Interviewer: The target is an HNH nuclease domain-containing protein from an unclassified Paenibacillus, possibly a single domain of it: MKKSCKYCGRYHDVTVVCASKPPRKKLGNTAAERFRSTSAWKKKSIEIRTRDKGLCQWCLRIVPVRYSFDVEVHHIIKLEADITKALDNSNLITLCKEHHIQADAYEIPIKELQTIVKGMAV

The starting nanobody, numbered sequentially, is: EVQLVESGGGLVQPGGSLRLSCAASGGISSDDNMGWFRQAPGKEREFVAAIFLSDGSTAYADSVKGRFTISADNSKNTAYLQMNSLKPEDTAVYYCAKWDIFGSPDWGQGTLVTVSS

Folding the sequences together gives this model.
Amino acid sequence: MKKSCKYCGRYHDVTVVCASKPPRKKLGNTAAERFRSTSAWKKKSIEIRTRDKGLCQWCLRIVPVRYSFDVEVHHIIKLEADITKALDNSNLITLCKEHHIQADAYEIPIKELQTIVKGMAV
Amino acid sequence: EVQLVESGGGLVQPGGSLRLSCAASGGISSDDNMGWFRQAPGKEREFVAAIFLSDGSTAYADSVKGRFTISADNSKNTAYLQMNSLKPEDTAVYYCAKWDIFGSPDWGQGTLVTVSS
Repeated sequence: MKKSCKYCGRYHDVTVVCASKPPRKKLGNTAAERFRSTSAWKKKSIEIRTRDKGLCQWCLRIVPVRYSFDVEVHHIIKLEADITKALDNSNLITLCKEHHIQADAYEIPIKELQTIVKGMAV
Repeated sequence: EVQLVESGGGLVQPGGSLRLSCAASGGISSDDNMGWFRQAPGKEREFVAAIFLSDGSTAYADSVKGRFTISADNSKNTAYLQMNSLKPEDTAVYYCAKWDIFGSPDWGQGTLVTVSS
């Protein structure tokens, strides 16, 4: 069955994916956005911030030591990579905005962040 | 709005003691962290001590360990820094800070500690 295509305006078979059709967004990005709005995440975020004393954990381990209070909770293994670790204390760390950006870019290695969390009491 | 008021600074001889107080006008809660920072002339502000009210734990800079003790009295909304065995290198303006798990810290105006013979 052939129809006029709404993306390119040509007449082609409905089973053919038009090259001009924009790609669909991945469902994972939408799922990650919905996860971060949940009460479960908000409650877990408070727990992690409390564990981390409201301080960036990377700043505390560099030389010279810094104290940064402008902090967020970071997923060491990203939600898009493994949603099953989304609420695991071992996968969560408090970082300042600067180091959160660096961690997202893998400029701070995942292994280093995991080592920090493993070394925490409680 | 929280205001922090430090007191107890002054001039003291080497080997002497001072006790700093930091009163928080908005109160302190079990989610709060309190601490002391200091700044000597020409130097960056540096960490001295903290008390984490959620579990009562404390932290100290290596340069003051064994000499300084931080404590808090929740009924008075006040944190204290007991400074013993003071040295000339402890001379600085001492700032109280209060921060929670969500936001920017509140700072006091500072109290001058001078250690000199």

Designer: All structures and binding effects here are inferred by computation, not observed in experiments.

Interviewer: What does N33D+I101P do to the nanobody?

Designer: Predicted binding is much weaker. Originally, N33 in CDR1 hydrogen-bonds to the backbone of target K53, while I101 in CDR3 rests against target R49 and G54 and makes a backbone hydrogen bond to R49. Proline has no amide hydrogen and restricts the loop, which may matter, but the mutant has no reliable pose to confirm it.

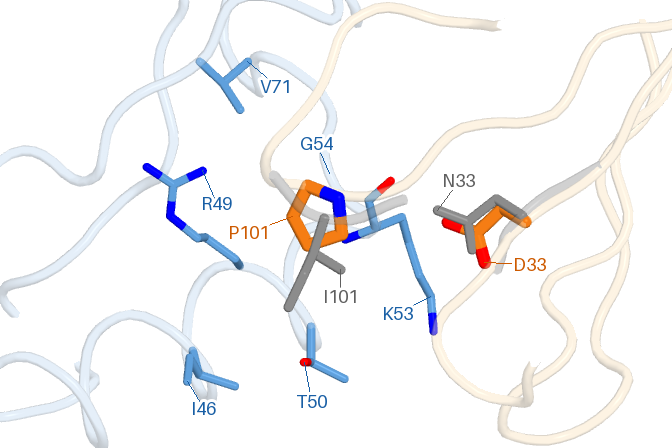
I101P and N33D overlaid on the earlier pose near target R49, K53 and G54, with old side chains gray, new ones orange and target residues blue. These views use one predicted model apiece and draw its polar contacts as dashes; the description keeps to bonds found in a majority of the models.

Interviewer: And D55S+D100Q?

Designer: That is a large predicted loss, with no dependable pose. D55 in CDR2 forms a salt bridge with target K53, which neutral serine cannot replace. D100 in CDR3 only grazes target G54.

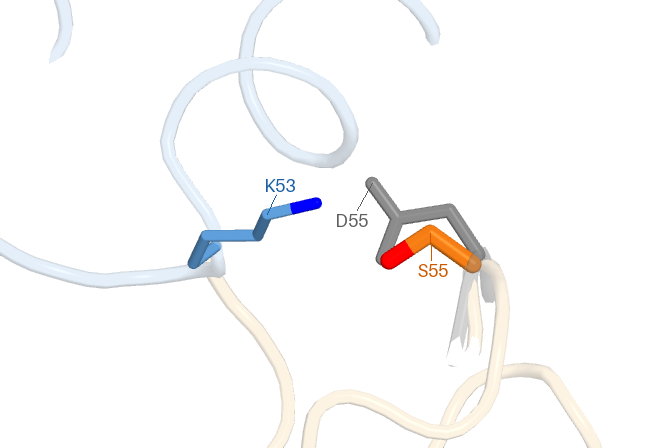
D55S overlaid on the earlier pose beside target K53.

Interviewer: What about F52P+G103I?

Designer: It underperforms badly in silico, and its placement is uncertain. F52 in CDR2 lies against target K53 and L55, and G103 in CDR3 brushes target F69. Losing the ring or crowding the glycine's spot could each be responsible.

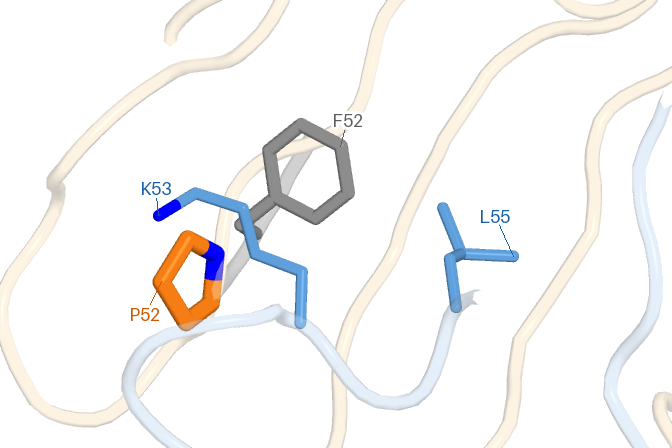
F52P with target K53 and L55.

Interviewer: How does S54D+I101V fare?

Designer: Predicted affinity is lower. S54 in CDR2 only skims target K53, and valine shortens the side chain lying on target R49. An aspartate near lysine sounds attractive, but no trustworthy pose emerges to show them pairing.

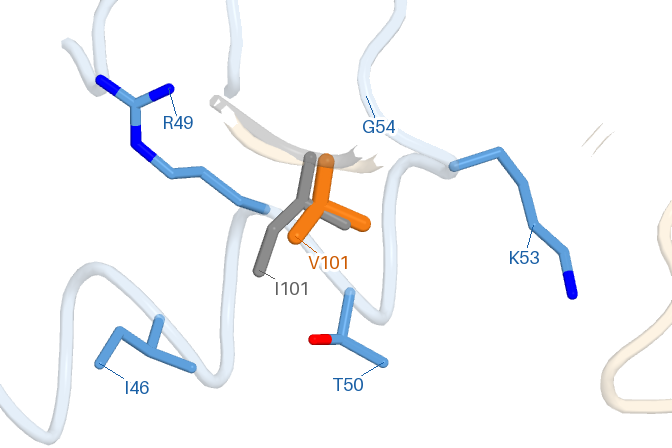
I101V near target R49, K53 and G54.

Interviewer: What happens with D55G+G103D?

Designer: The modelled interface deteriorates sharply, leaving no clear pose. The mutant removes the charge that pairs with target K53 and adds one near target F69, whose ring offers it little.

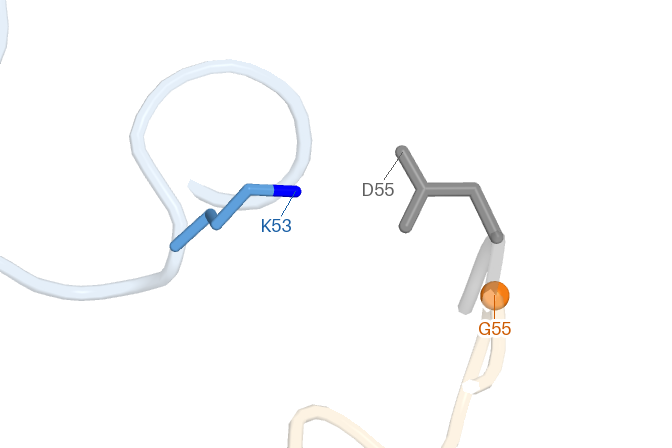
D55G beside target K53.

Interviewer: And N33M+D55Q+W99E?

Designer: Predicted binding is far weaker, and the pose is unresolved. In the starting design, W99 in CDR3 hydrogen-bonds to the backbone of target K53 and covers target L55 and F69. Glutamate is a poor match for those nonpolar neighbours, but N33 and D55, which also hold that lysine, change too.

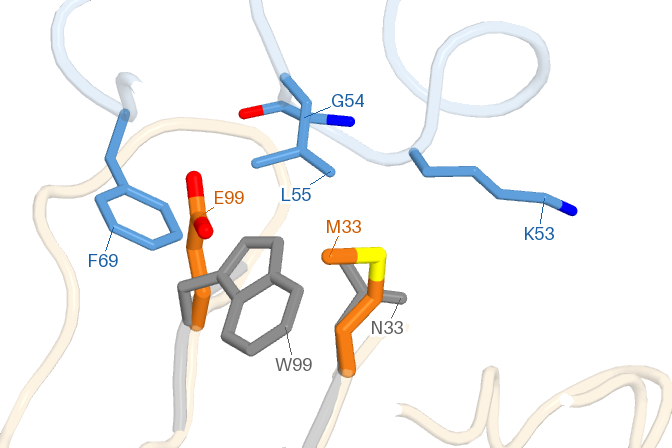
W99E and N33M overlaid on the earlier pose with target K53, G54, L55 and F69.

Interviewer: What does D55Y+D100L give?

Designer: A large predicted loss, without a credible pose. Two acidic side chains become bulky, neutral ones, giving up the salt bridge to target K53. That may suit this basic patch poorly.

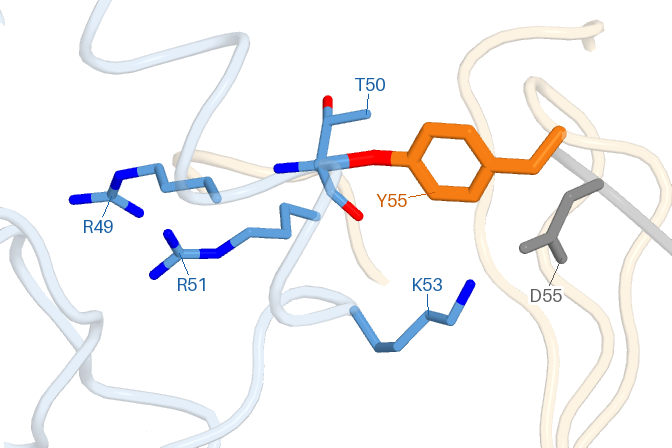
D55Y near target R49, T50, R51 and K53.

Interviewer: How about D55N+F102G+G103A?

Designer: Predicted affinity is much lower. F102 in CDR3 sits against I46 and R49 on a target helix, and glycine removes that ring while asparagine neutralises D55. Without a reliable pose, I cannot apportion the loss.

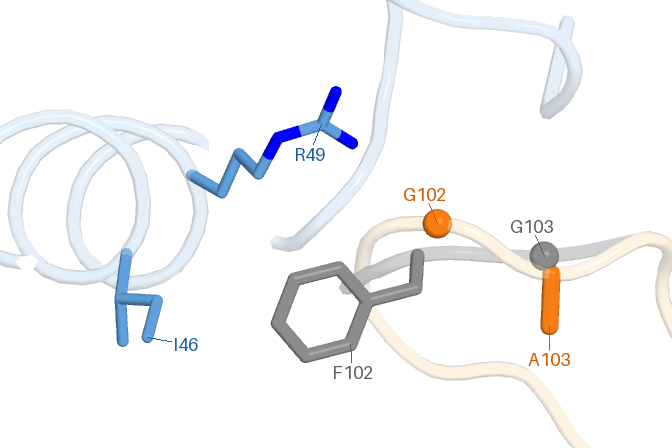
F102G and G103A overlaid on the earlier pose near target I46 and R49.

Interviewer: What comes of D31T+S54N+S57T?

Designer: It outperforms the starting design in silico and becomes the template. Where S54 only skimmed target K53, the longer N54 hydrogen-bonds to it. Position 31 in CDR1 still has no consistent contact, and position 57 in CDR2 still just grazes that lysine. The new bond is a plausible cause, though nothing isolates it.

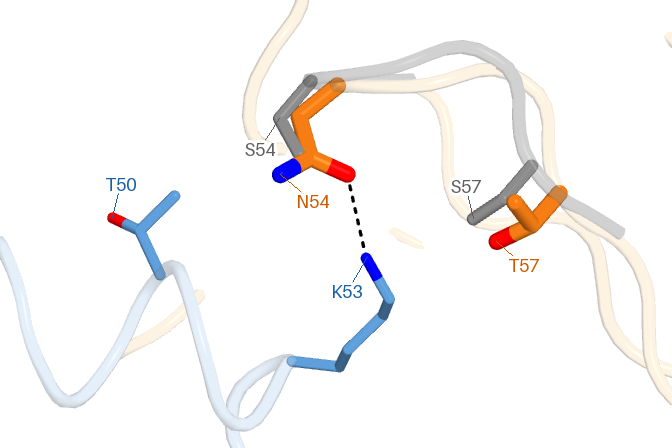
S54N and S57T with target T50 and K53.

Interviewer: On that template, what does F52W+I101R do?

Designer: The modelled interface deteriorates, so the template stays. W52 gains a hydrogen bond to the backbone of target K53 but loses F52's contact with target L55. R101 lies along target I46, R49 and T50, yet lacks I101's backbone bond to R49. Putting arginine beside arginine may also cost something.

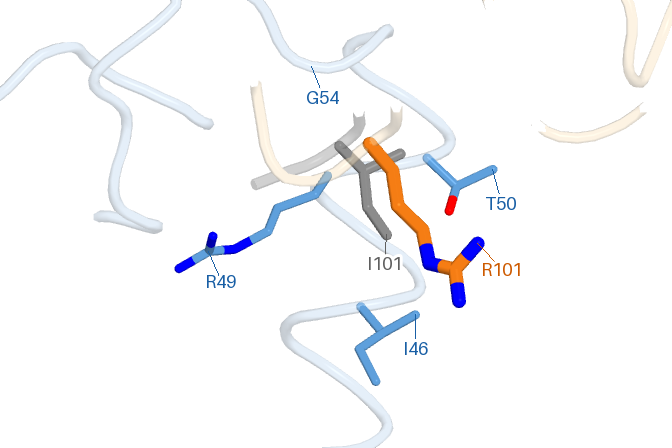
I101R with target I46, R49, T50 and G54.

Interviewer: And D100T+P105T?

Designer: That is a predicted gain, and both substitutions are carried forward. Like their predecessors, T100 grazes target G54 and T105 in CDR3 rests on target F69. Elsewhere, W99 gains contact with target G54, while I101 loses target I46 and F102 stops leaning on target R49. The loop may be resettling, but these contacts do not clearly explain the gain.

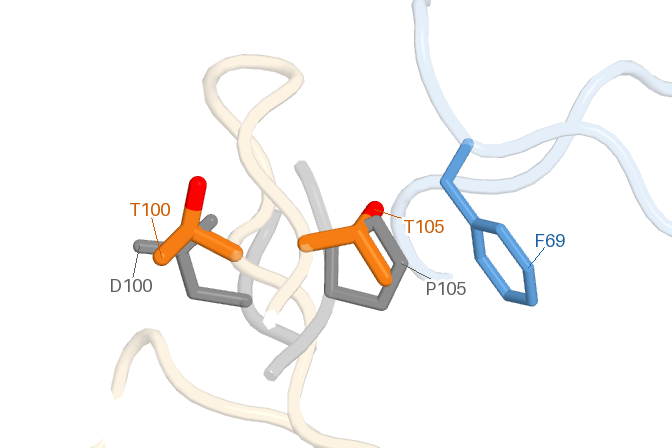
P105T and D100T with target F69.

Interviewer: What about S104G+T105V?

Designer: Predicted binding is stronger, making this the new template. S104 in CDR3 had no consistent contact, whereas G104 forms a backbone-to-backbone hydrogen bond with target F69, perhaps helped by glycine's flexibility. Valine keeps threonine's shape while offering that ring a wholly nonpolar surface. F102 also gains a backbone bond to target R49, although D55's salt bridge disappears.

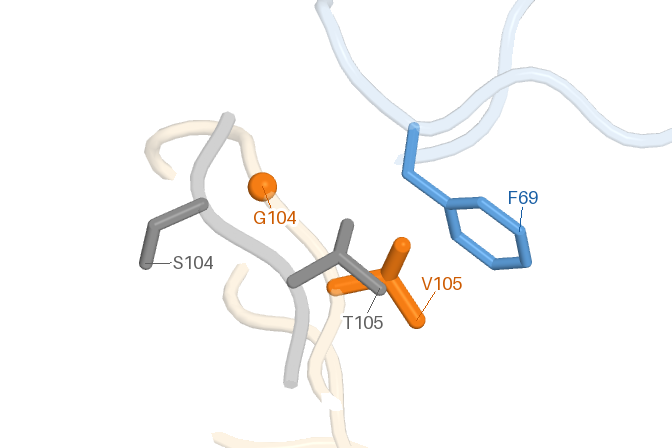
T105V and S104G with target F69.

Interviewer: How does F52L+T100R+I101V compare?

Designer: It underperforms the template by a wide margin in silico, with no settled pose. It shrinks the side chains lying on target K53 and R49, and adds a positive charge near this already basic patch.

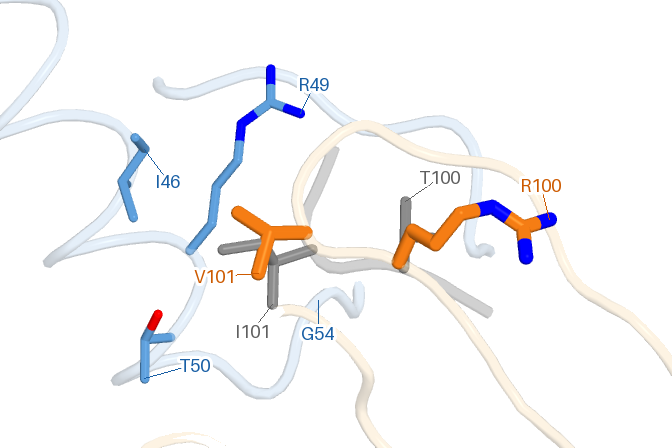
I101V and T100R near target I46, R49, T50 and G54.

Interviewer: And N54H+G103L?

Designer: Predicted affinity is far lower. In this template N54 rests on target T50, as H54 does. G103 lightly touches target R49, F69 and V71, but L103 brushes only F69. The backbone bonds from neighbouring F102 and G104 both vanish, suggesting that leucine distorts the loop. D55's salt bridge returns without rescuing the mutant.

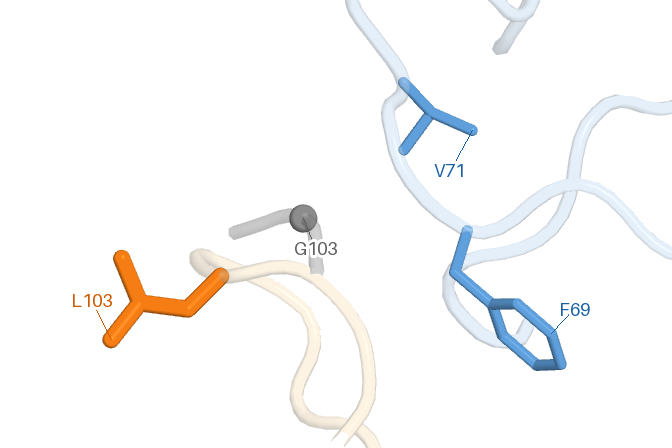
G103L with target F69 and V71.

Interviewer: What does F52L+I101V do with T100 retained?

Designer: Predicted binding is again much weaker, and the pose uncertain. So the earlier loss did not require T100R. Trimming the contacts with target K53 and R49 seems sufficient, though the two substitutions remain inseparable.

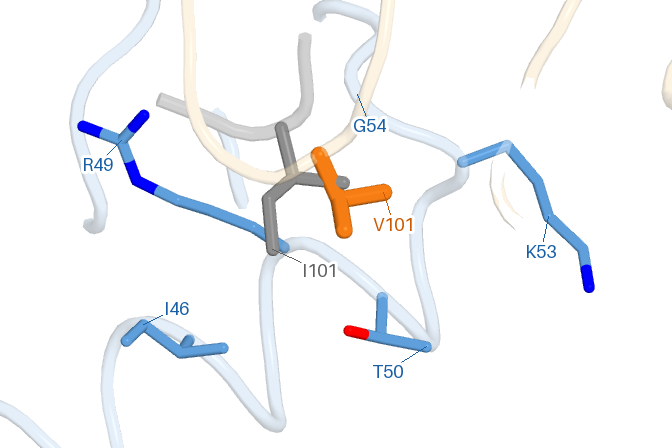
I101V near target I46, R49 and K53.

Interviewer: And F52I+F102M?

Designer: The modelled interface deteriorates greatly. I52 still touches target K53, and M102 keeps the backbone bond to target R49, but its side chain lies on R49 instead of target I46. Flat aromatic rings may fit these surfaces better.

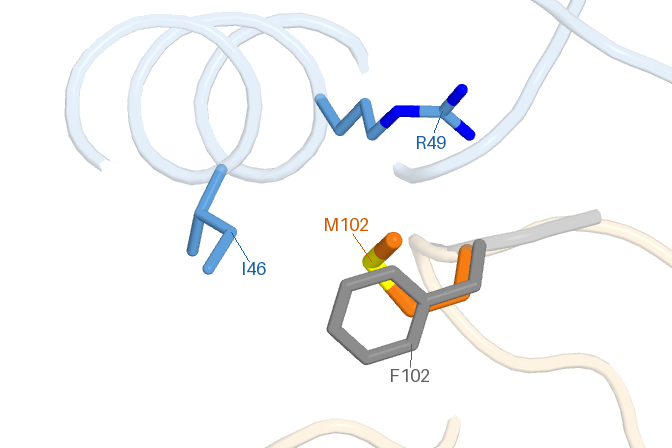
F102M with target I46 and R49.

Interviewer: Which design comes out best overall?

Designer: The template carrying D31T+S54N+S57T+D100T+S104G+P105V, which far outperforms the start in silico and has a confidently predicted interface: EVQLVESGGGLVQPGGSLRLSCAASGGISSTDNMGWFRQAPGKEREFVAAIFLNDGTTAYADSVKGRFTISADNSKNTAYLQMNSLKPEDTAVYYCAKWTIFGGVDWGQGTLVTVSS

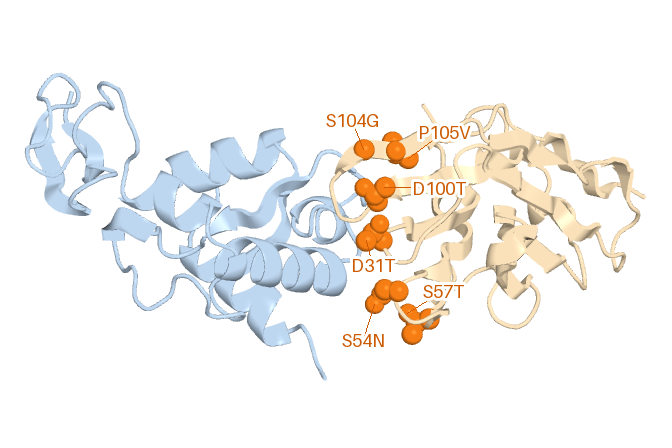
The final complex, with the target pale blue, the binder pale orange and side chains that differ from the start as orange spheres.

Interviewer: What does this target want from a binder?

Designer: The predictions favor nonpolar cover for its exposed rings: framework F37 and F47 on target Y67, and F37, W99, V105 and W107 on target F69. They favor N33 and W99 hydrogen-bonding to the backbone of target K53, with F52 against that lysine and a modest polar residue, N54, by target T50. On the helix, they favor I101 against target R49 and F102 against target I46. Glycines at binder positions 103 and 104 appear to let CDR3 make backbone bonds to target R49 and F69.

They disfavor mutants that replace F52, I101, F102 or G103, or add arginine to CDR3. Mutants replacing D55 also fare badly, although the best design lacks its salt bridge. Substitutions always come in combination here, so each single-position preference remains an inference.